A minibinder against a uracil-DNA glycosylase-like protein

Our target is a uracil-DNA glycosylase-like domain-containing protein from Lacticaseibacillus, possibly just one domain of it. The site combines helices, strands and loops, and has many basic residues.

Here is the target: MRQPIPNTQGFLAGFGNPKPRLILVGEAPGETELTSHRPFSGRAGAKLALMLDVLGLTRADVFITVSFPRRPIRLNEKTQRVVNRPPTANEILADADLLDCELSRLPQVPLLLMGNTAINRLYQGRVSDYAGQIIHHTLKHKRDQQLMFTGAVRTFAVCAHPAALLYRKQTEQATLAQLSAIKAQLLEDFA

And here is the starting binder, 65 residues long: SLNIDDEEVMYFDREEHIDEMEKLIKKFAPNSKELQKLFKKLKKASEEDVIDVVAKIINGLYDLQ

Modelled complex:
Amino acid sequence: MRQPIPNTQGFLAGFGNPKPRLILVGEAPGETELTSHRPFSGRAGAKLALMLDVLGLTRADVFITVSFPRRPIRLNEKTQRVVNRPPTANEILADADLLDCELSRLPQVPLLLMGNTAINRLYQGRVSDYAGQIIHHTLKHKRDQQLMFTGAVRTFAVCAHPAALLYRKQTEQATLAQLSAIKAQLLEDFA
Amino acid sequence: SLNIDDEEVMYFDREEHIDEMEKLIKKFAPNSKELQKLFKKLKKASEEDVIDVVAKIINGLYDLQ
Repeated sequence: MRQPIPNTQGFLAGFGNPKPRLILVGEAPGETELTSHRPFSGRAGAKLALMLDVLGLTRADVFITVSFPRRPIRLNEKTQRVVNRPPTANEILADADLLDCELSRLPQVPLLLMGNTAINRLYQGRVSDYAGQIIHHTLKHKRDQQLMFTGAVRTFAVCAHPAALLYRKQTEQATLAQLSAIKAQLLEDFA
Repeated sequence: SLNIDDEEVMYFDREEHIDEMEKLIKKFAPNSKELQKLFKKLKKASEEDVIDVVAKIINGLYDLQ
């Protein structure tokens, strides 16, 4: 495995309502989430609560999962500290079966893709390309050792990752306004 | 112009935050005594306080735009 640098820690499956109104897809667990066994239990969790509040939801209404179920880590060689990093494409592919299984059990539920890792795992592009839009498209699933668009058309939106809201008040304000604007369409009950 | 990528910054460790804030202050607000004071606070911040001080600097930079 990646012996010259630290690779990944732990494992966290999705958590939440088995009949949710919305599936939230983040990036990967952090250190706090591995200890608590719950997604978004760290600093970003308070920001997620604000996002859900704007959507008229609580954690009881949703299923929360991640693009990669392990904590990706790197060593800062200068400080000798272990820090978070985004997962690589190969790491995401290696563990892709979990997210694919979780989504296959909830085929009628809309999704909110939170952050660029989630968007690249399931769709394409960046948050800035799609902010404020509802997208109707197939998602990427693992087929023949690669991620490819397949299966049924899903309804989803994209937004910033909750951790990104920690740094700029404008990012938080824009994200909450975007979610408020798409709430009705995203949560509309499509049969 | 000032264009901070929040999704990049969220992966910085303490030292990477310090380096980036120094660079941005020198480039965009070299004469701001308030931001210089916040930068001194950042250099002394504990790991648990780093993000809060970084957020104050970033928001201060945007307020001056």

The binder's first and fourth helices meet the target around Y167 and R168, while the end of its first helix and the residues just beyond reach toward the target's E27, R74 and N84 to P86. Every structure and every verdict on binding comes from computation, with nothing measured. Mutations always refer to the binder, and each mutant is compared with the current lead, initially the starting design.

The H17K/A55S variant is predicted to be a much weaker binder than the current lead. In the fourth helix, S55 adds hydrogen bonds to the backbone of the target's L166 and Y167. But in the second helix, K17 gives up the histidine's packing against Y167. The binder's M10 also leaves that ring, and its E7 sits close to the target's like-charged E27. These shifts may outweigh the new bonds.

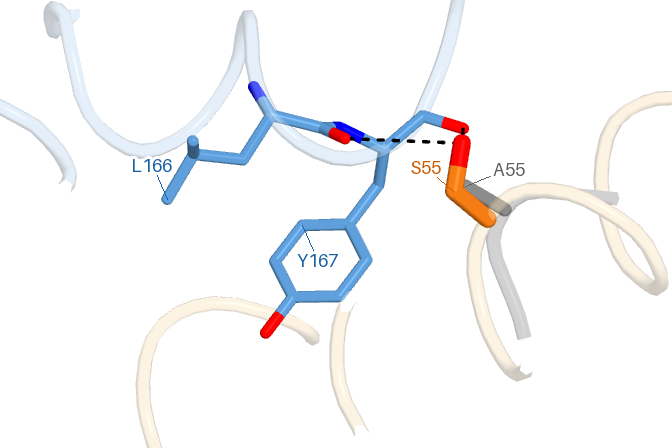
A55S beside the target's L166 and Y167, with the old side chain gray, the new one orange and target residues blue. Dashes in these pictures mark polar contacts in a single prediction; some don't hold up in repeat predictions, and the text doesn't count them.

The D6L/H17K/A55S mutant should bind more avidly than the current lead. In the first helix, aspartate 6 made a salt bridge with the target's R168 and a hydrogen bond to T171. Leucine trades these for packing against both, and stays against A164. K17 and S55 both rest on Y167, with S55 bonding to its backbone. Only D6L separates this from the previous mutant, so it makes the difference in this background, plausibly because a methyl group and an arginine's aliphatic stem suit a nonpolar partner. We carry all three mutations forward.

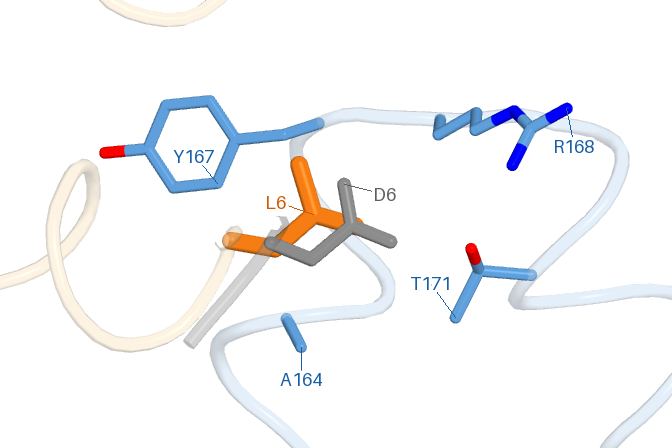
D6L among the target's A164, Y167, R168 and T171.

Should I51Y/S55M/N59D be made, recognition of the target is expected to deteriorate sharply. All three lie in the fourth helix, where I51 touches the target's R43 and Y167, S55 bonds to the backbone of Y167, and N59 to that of K169. The mutant has no reliable docked structure, so I can only suggest that the bulk at 51 and 55 crowds a close fit.

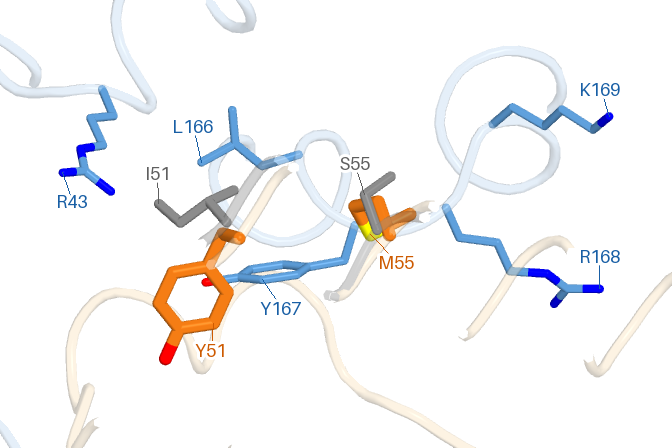
I51Y and S55M, laid onto the earlier design's pose, with the target's R43 and L166 to K169.

Let's talk about D19M/D63F. It badly hurts predicted binding, and the complex becomes uncertain. Yet D19, in the second helix, has no lasting target contact, and D63, late in the fourth, only grazes the target's K169. The contacts don't explain this, though losing negative charge near a basic site could matter.

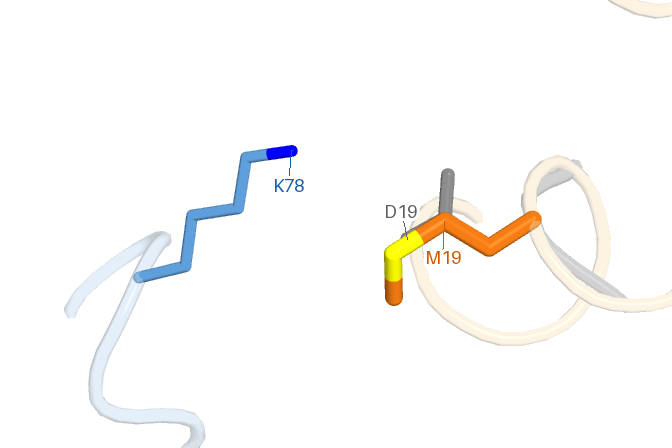
D19M, laid onto the earlier design's pose, with the target's K78.

The L6I/M10L/V54F variant is a far weaker binder in the prediction, with no dependable placement on the target. In the current lead, L6 lies against the target's A164, R168 and T171, M10 against H161 and A163, and V54, from the fourth helix, against Y167. The replacements are all hydrophobic but branch differently or take more room, so shape may matter as much as greasiness.

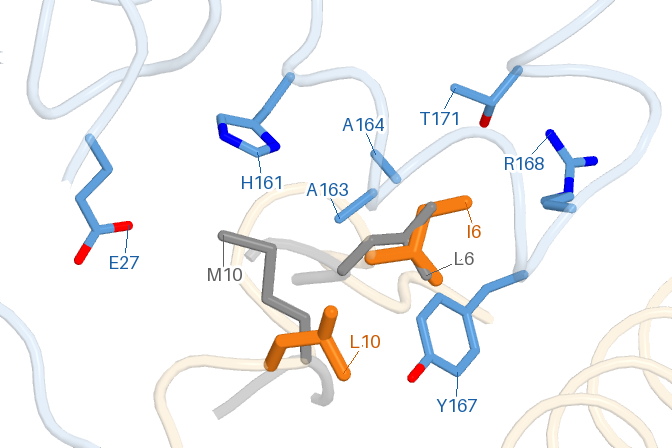
M10L and L6I with the target's E27, H161, A163, A164, Y167, R168 and T171.

The E7L/Y11H mutant should bind much less avidly than the current lead. Leucine 7 removes the like-charge pairing with the target's E27 and still touches N116, but loses the hydrogen bond to its backbone and the contact with G115. Histidine 11 keeps the tyrosine's hydrogen bond to E27 and its contacts with R85 and P86, but no longer packs against E27 or N84. The first helix appears to lose more grip than the charge relief repays.

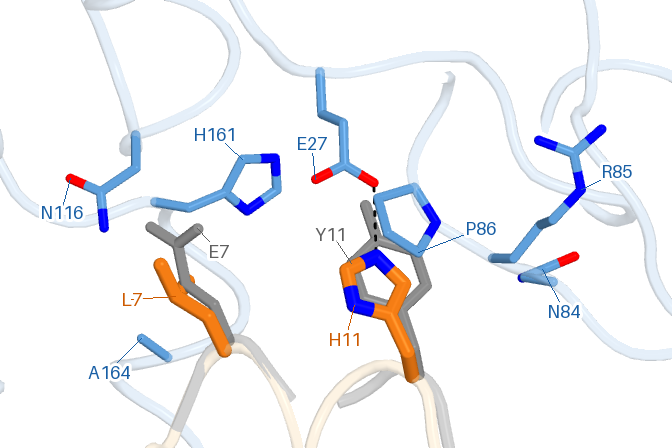
Y11H and E7L with the target's E27, N84, R85, P86, N116, H161 and A164.

With M10S/S55I, modelled recognition deteriorates severely, and no convincing complex emerges. Serine is probably too short to replace the methionine against the target's H161 and A163. Isoleucine, meanwhile, puts a branched side chain beside Y167, with no hydroxyl to offer its backbone. Either could be responsible.

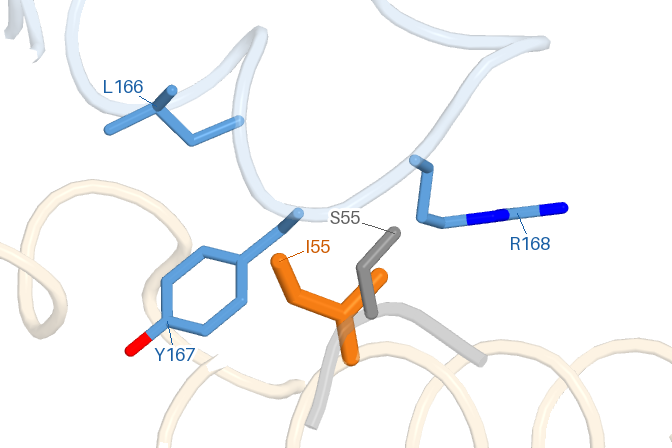
S55I beside the target's L166, Y167 and R168.

Now consider E7P/F12G/D63E. It hurts predicted binding. Proline 7 loses the glutamate's contacts with the target's G115 and N116, while the binder's L6 slips off T171 and its M10 moves from H161 toward A164. Loop position 12 and position 63 only brush the target, before and after. The damage seems centred on the first helix, although a flexible glycine just beyond it could contribute.

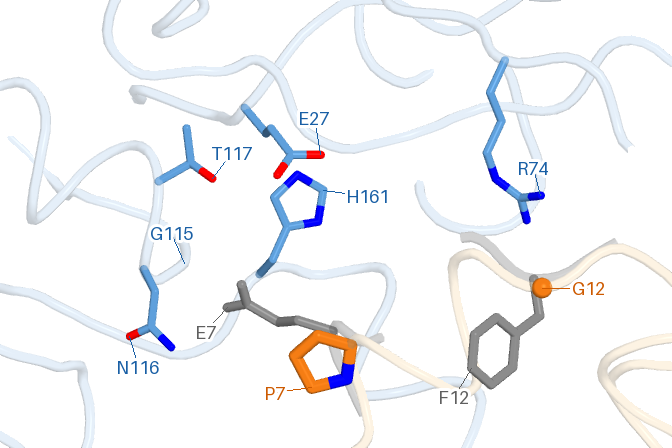
E7P and F12G with the target's E27, R74, G115, N116, T117 and H161.

The L6G/F12Y/E48D variant is computed to be much weaker than the current lead, and its position on the target is unresolved. F12 and the fourth helix's E48 make only glancing contact, with the target's R74 and R43 respectively. That makes L6G my main suspect, since glycine offers no side chain to A164, R168 and T171 and tends to loosen a helix.

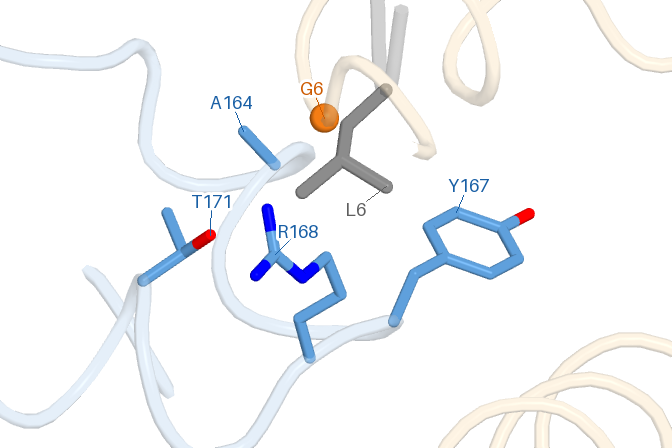
L6G with the target's A164, Y167, R168 and T171.

The L6K/E16N/K17R mutant should bind far less avidly, and it too lacks a trustworthy docked structure. Lysine replaces the leucine that packs against the target's positively charged R168. Asparagine 16 cannot form the glutamate's salt bridge with R74, and arginine 17 changes the side chain resting on Y167. The net shift toward positive charge plausibly suits these target arginines poorly.

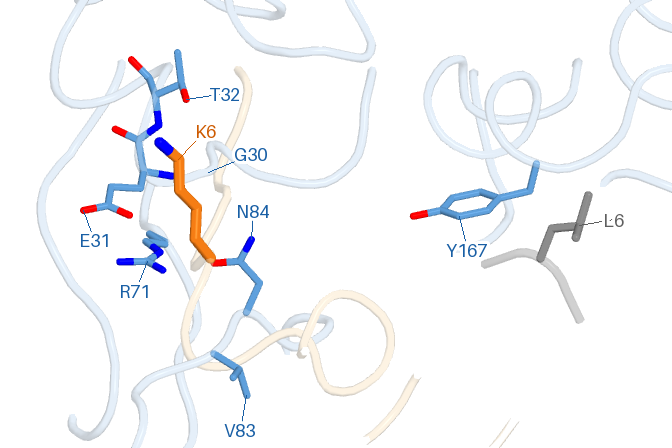
L6K, laid onto the earlier design's pose, with the target's G30, E31, T32, R71, V83, N84 and Y167.

Should we make M10L/I51P, predicted recognition will fall steeply. Leucine 10 keeps the target's A163 and picks up Y167, but loses H161. Proline 51 keeps R43 but loses Y167, as does the binder's K17. Proline may also distort the fourth helix. M10L has now appeared twice, but never alone, so its own cost remains unclear.

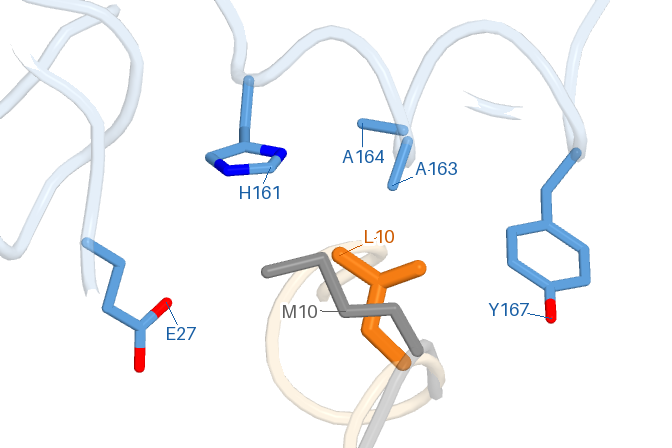
M10L with the target's E27, H161, A163, A164 and Y167.

Let's turn to E15Q/E48N. In the model, it hurts binding. Both mutations neutralize an acid. Glutamine 15, in the second helix, loses contact with the target's T79, while position 48 still just skims R43. The binder's L6 and V9 gain some packing, but K17 leaves Y167 and N59 loses its bond to the K169 backbone. Weaker attraction to the basic surface is one possible reading.

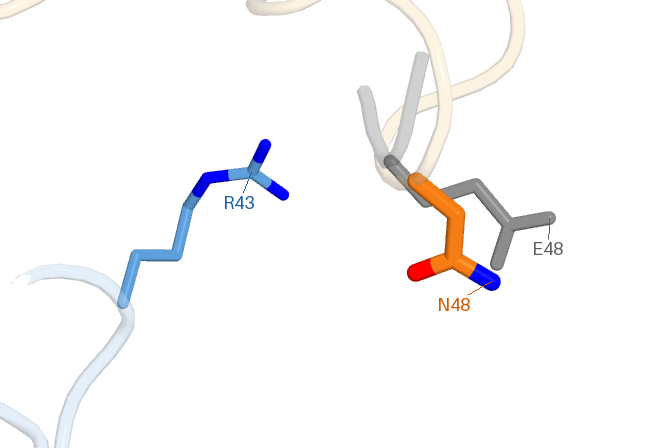
E48N beside the target's R43.

The V9I/E20K variant is a stronger predicted binder than the current lead. Isoleucine 9, in the first helix, packs against the target's Y167 as valine did, and its extra carbon may improve the fit. Position 20, in the second helix, has no persistent target contact with either charge. The contacts don't settle which mutation helps, but evidently not every acid is needed. Both are carried forward.

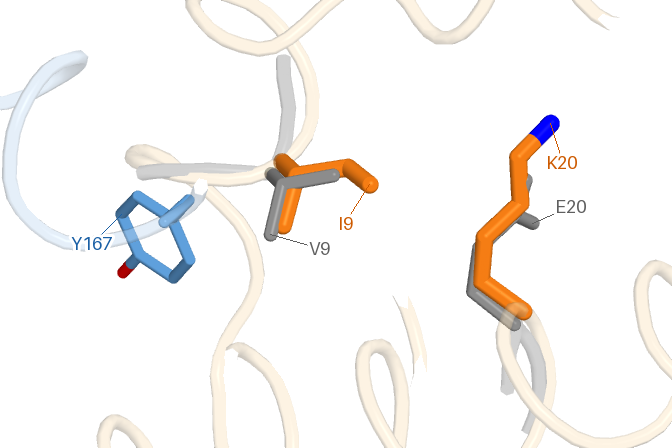
V9I and E20K with the target's Y167.

The E16Y/D52E/Y62K mutant should bind much less avidly than this new lead, and no clear binding mode is found. Tyrosine 16 cannot keep the salt bridge to the target's R74. In the fourth helix, glutamate lengthens the D52 side chain that pairs with R43, and lysine replaces the Y62 ring lying against R168, perhaps introducing repulsion. Each disturbs an arginine contact, and we cannot apportion the loss.

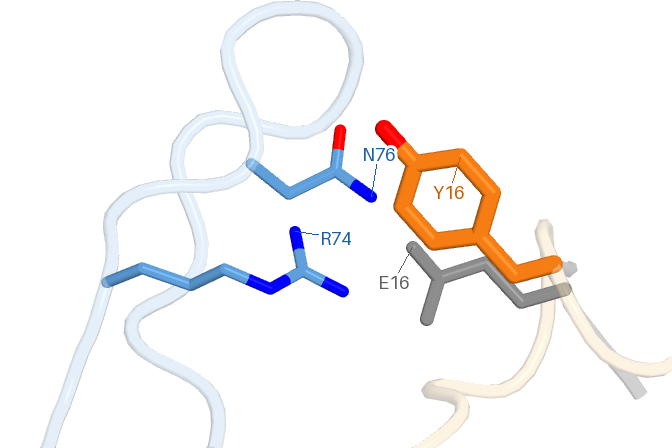
E16Y with the target's R74 and N76.

If D13G/E15V/I51F is made, recognition is predicted to worsen greatly. Glycine 13, in the loop after the first helix, gives up the hydrogen bond to the target's N76 and most contact with V83. Valine 15 gains packing on K78 and T79. Phenylalanine 51 keeps R43 and Y167 but loses L166. Despite some new contacts elsewhere, the binder's M10 leaves H161 and Y167, and D52 loses its salt bridge to R43, which suggests a less snug seating.

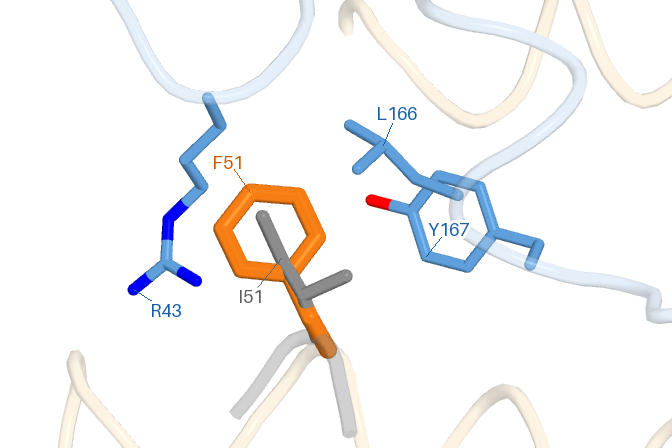
I51F with the target's R43, L166 and Y167.

Let's look at M10Q/S55V. It substantially hurts computed binding. Glutamine is about as long as methionine but polar, and retains only the target's A163, losing H161 and Y167. Valine 55 still touches Y167 but loses the hydrogen bond to its backbone. The binder's N59 picks up such a bond, but K17 leaves the ring and the D52 salt bridge to R43 goes. Matching size alone seems insufficient here.

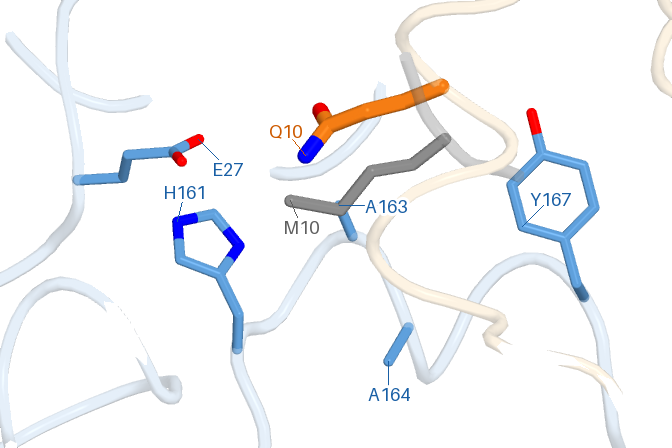
M10Q with the target's E27, H161, A163, A164 and Y167.

The best design overall is therefore D6L/V9I/H17K/E20K/A55S, predicted to bind far better than the start, with a confidently modelled interface.

Its sequence is: SLNIDLEEIMYFDREEKIDKMEKLIKKFAPNSKELQKLFKKLKKASEEDVIDVVSKIINGLYDLQ

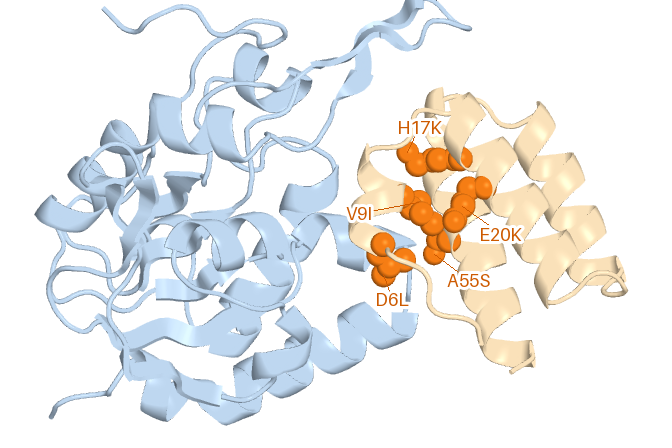
The final complex, with the target pale blue, the binder pale orange and side chains that differ from the start as orange spheres.

So what does this target want? The predictions favor surrounding its Y167 with the binder's I9, M10, K17, I51, V54, S55 and I58. They favor leucine at 6, against the target's A164 and T171, which is the only substitution whose benefit is isolated. Position 10 appears to suit a long, flexible, nonpolar side chain reaching H161, position 51 a branched aliphatic one, and position 55 a small one, here a serine bonding to the target's backbone.

Around that core, they favor keeping the binder's E7 against N116, Y11 between E27 and P86, D13 at N76, N59 at K169 and Y62 on R168, with acids at 16 and 52 for the target's R74 and R43. They disfavor proline or glycine in the contacting helices, extra bulk at 51, 54 or 55, polar residues at 10, and lysine facing R168. Those cautions all come from combined mutations, so treat them as likely patterns rather than rules for single residues.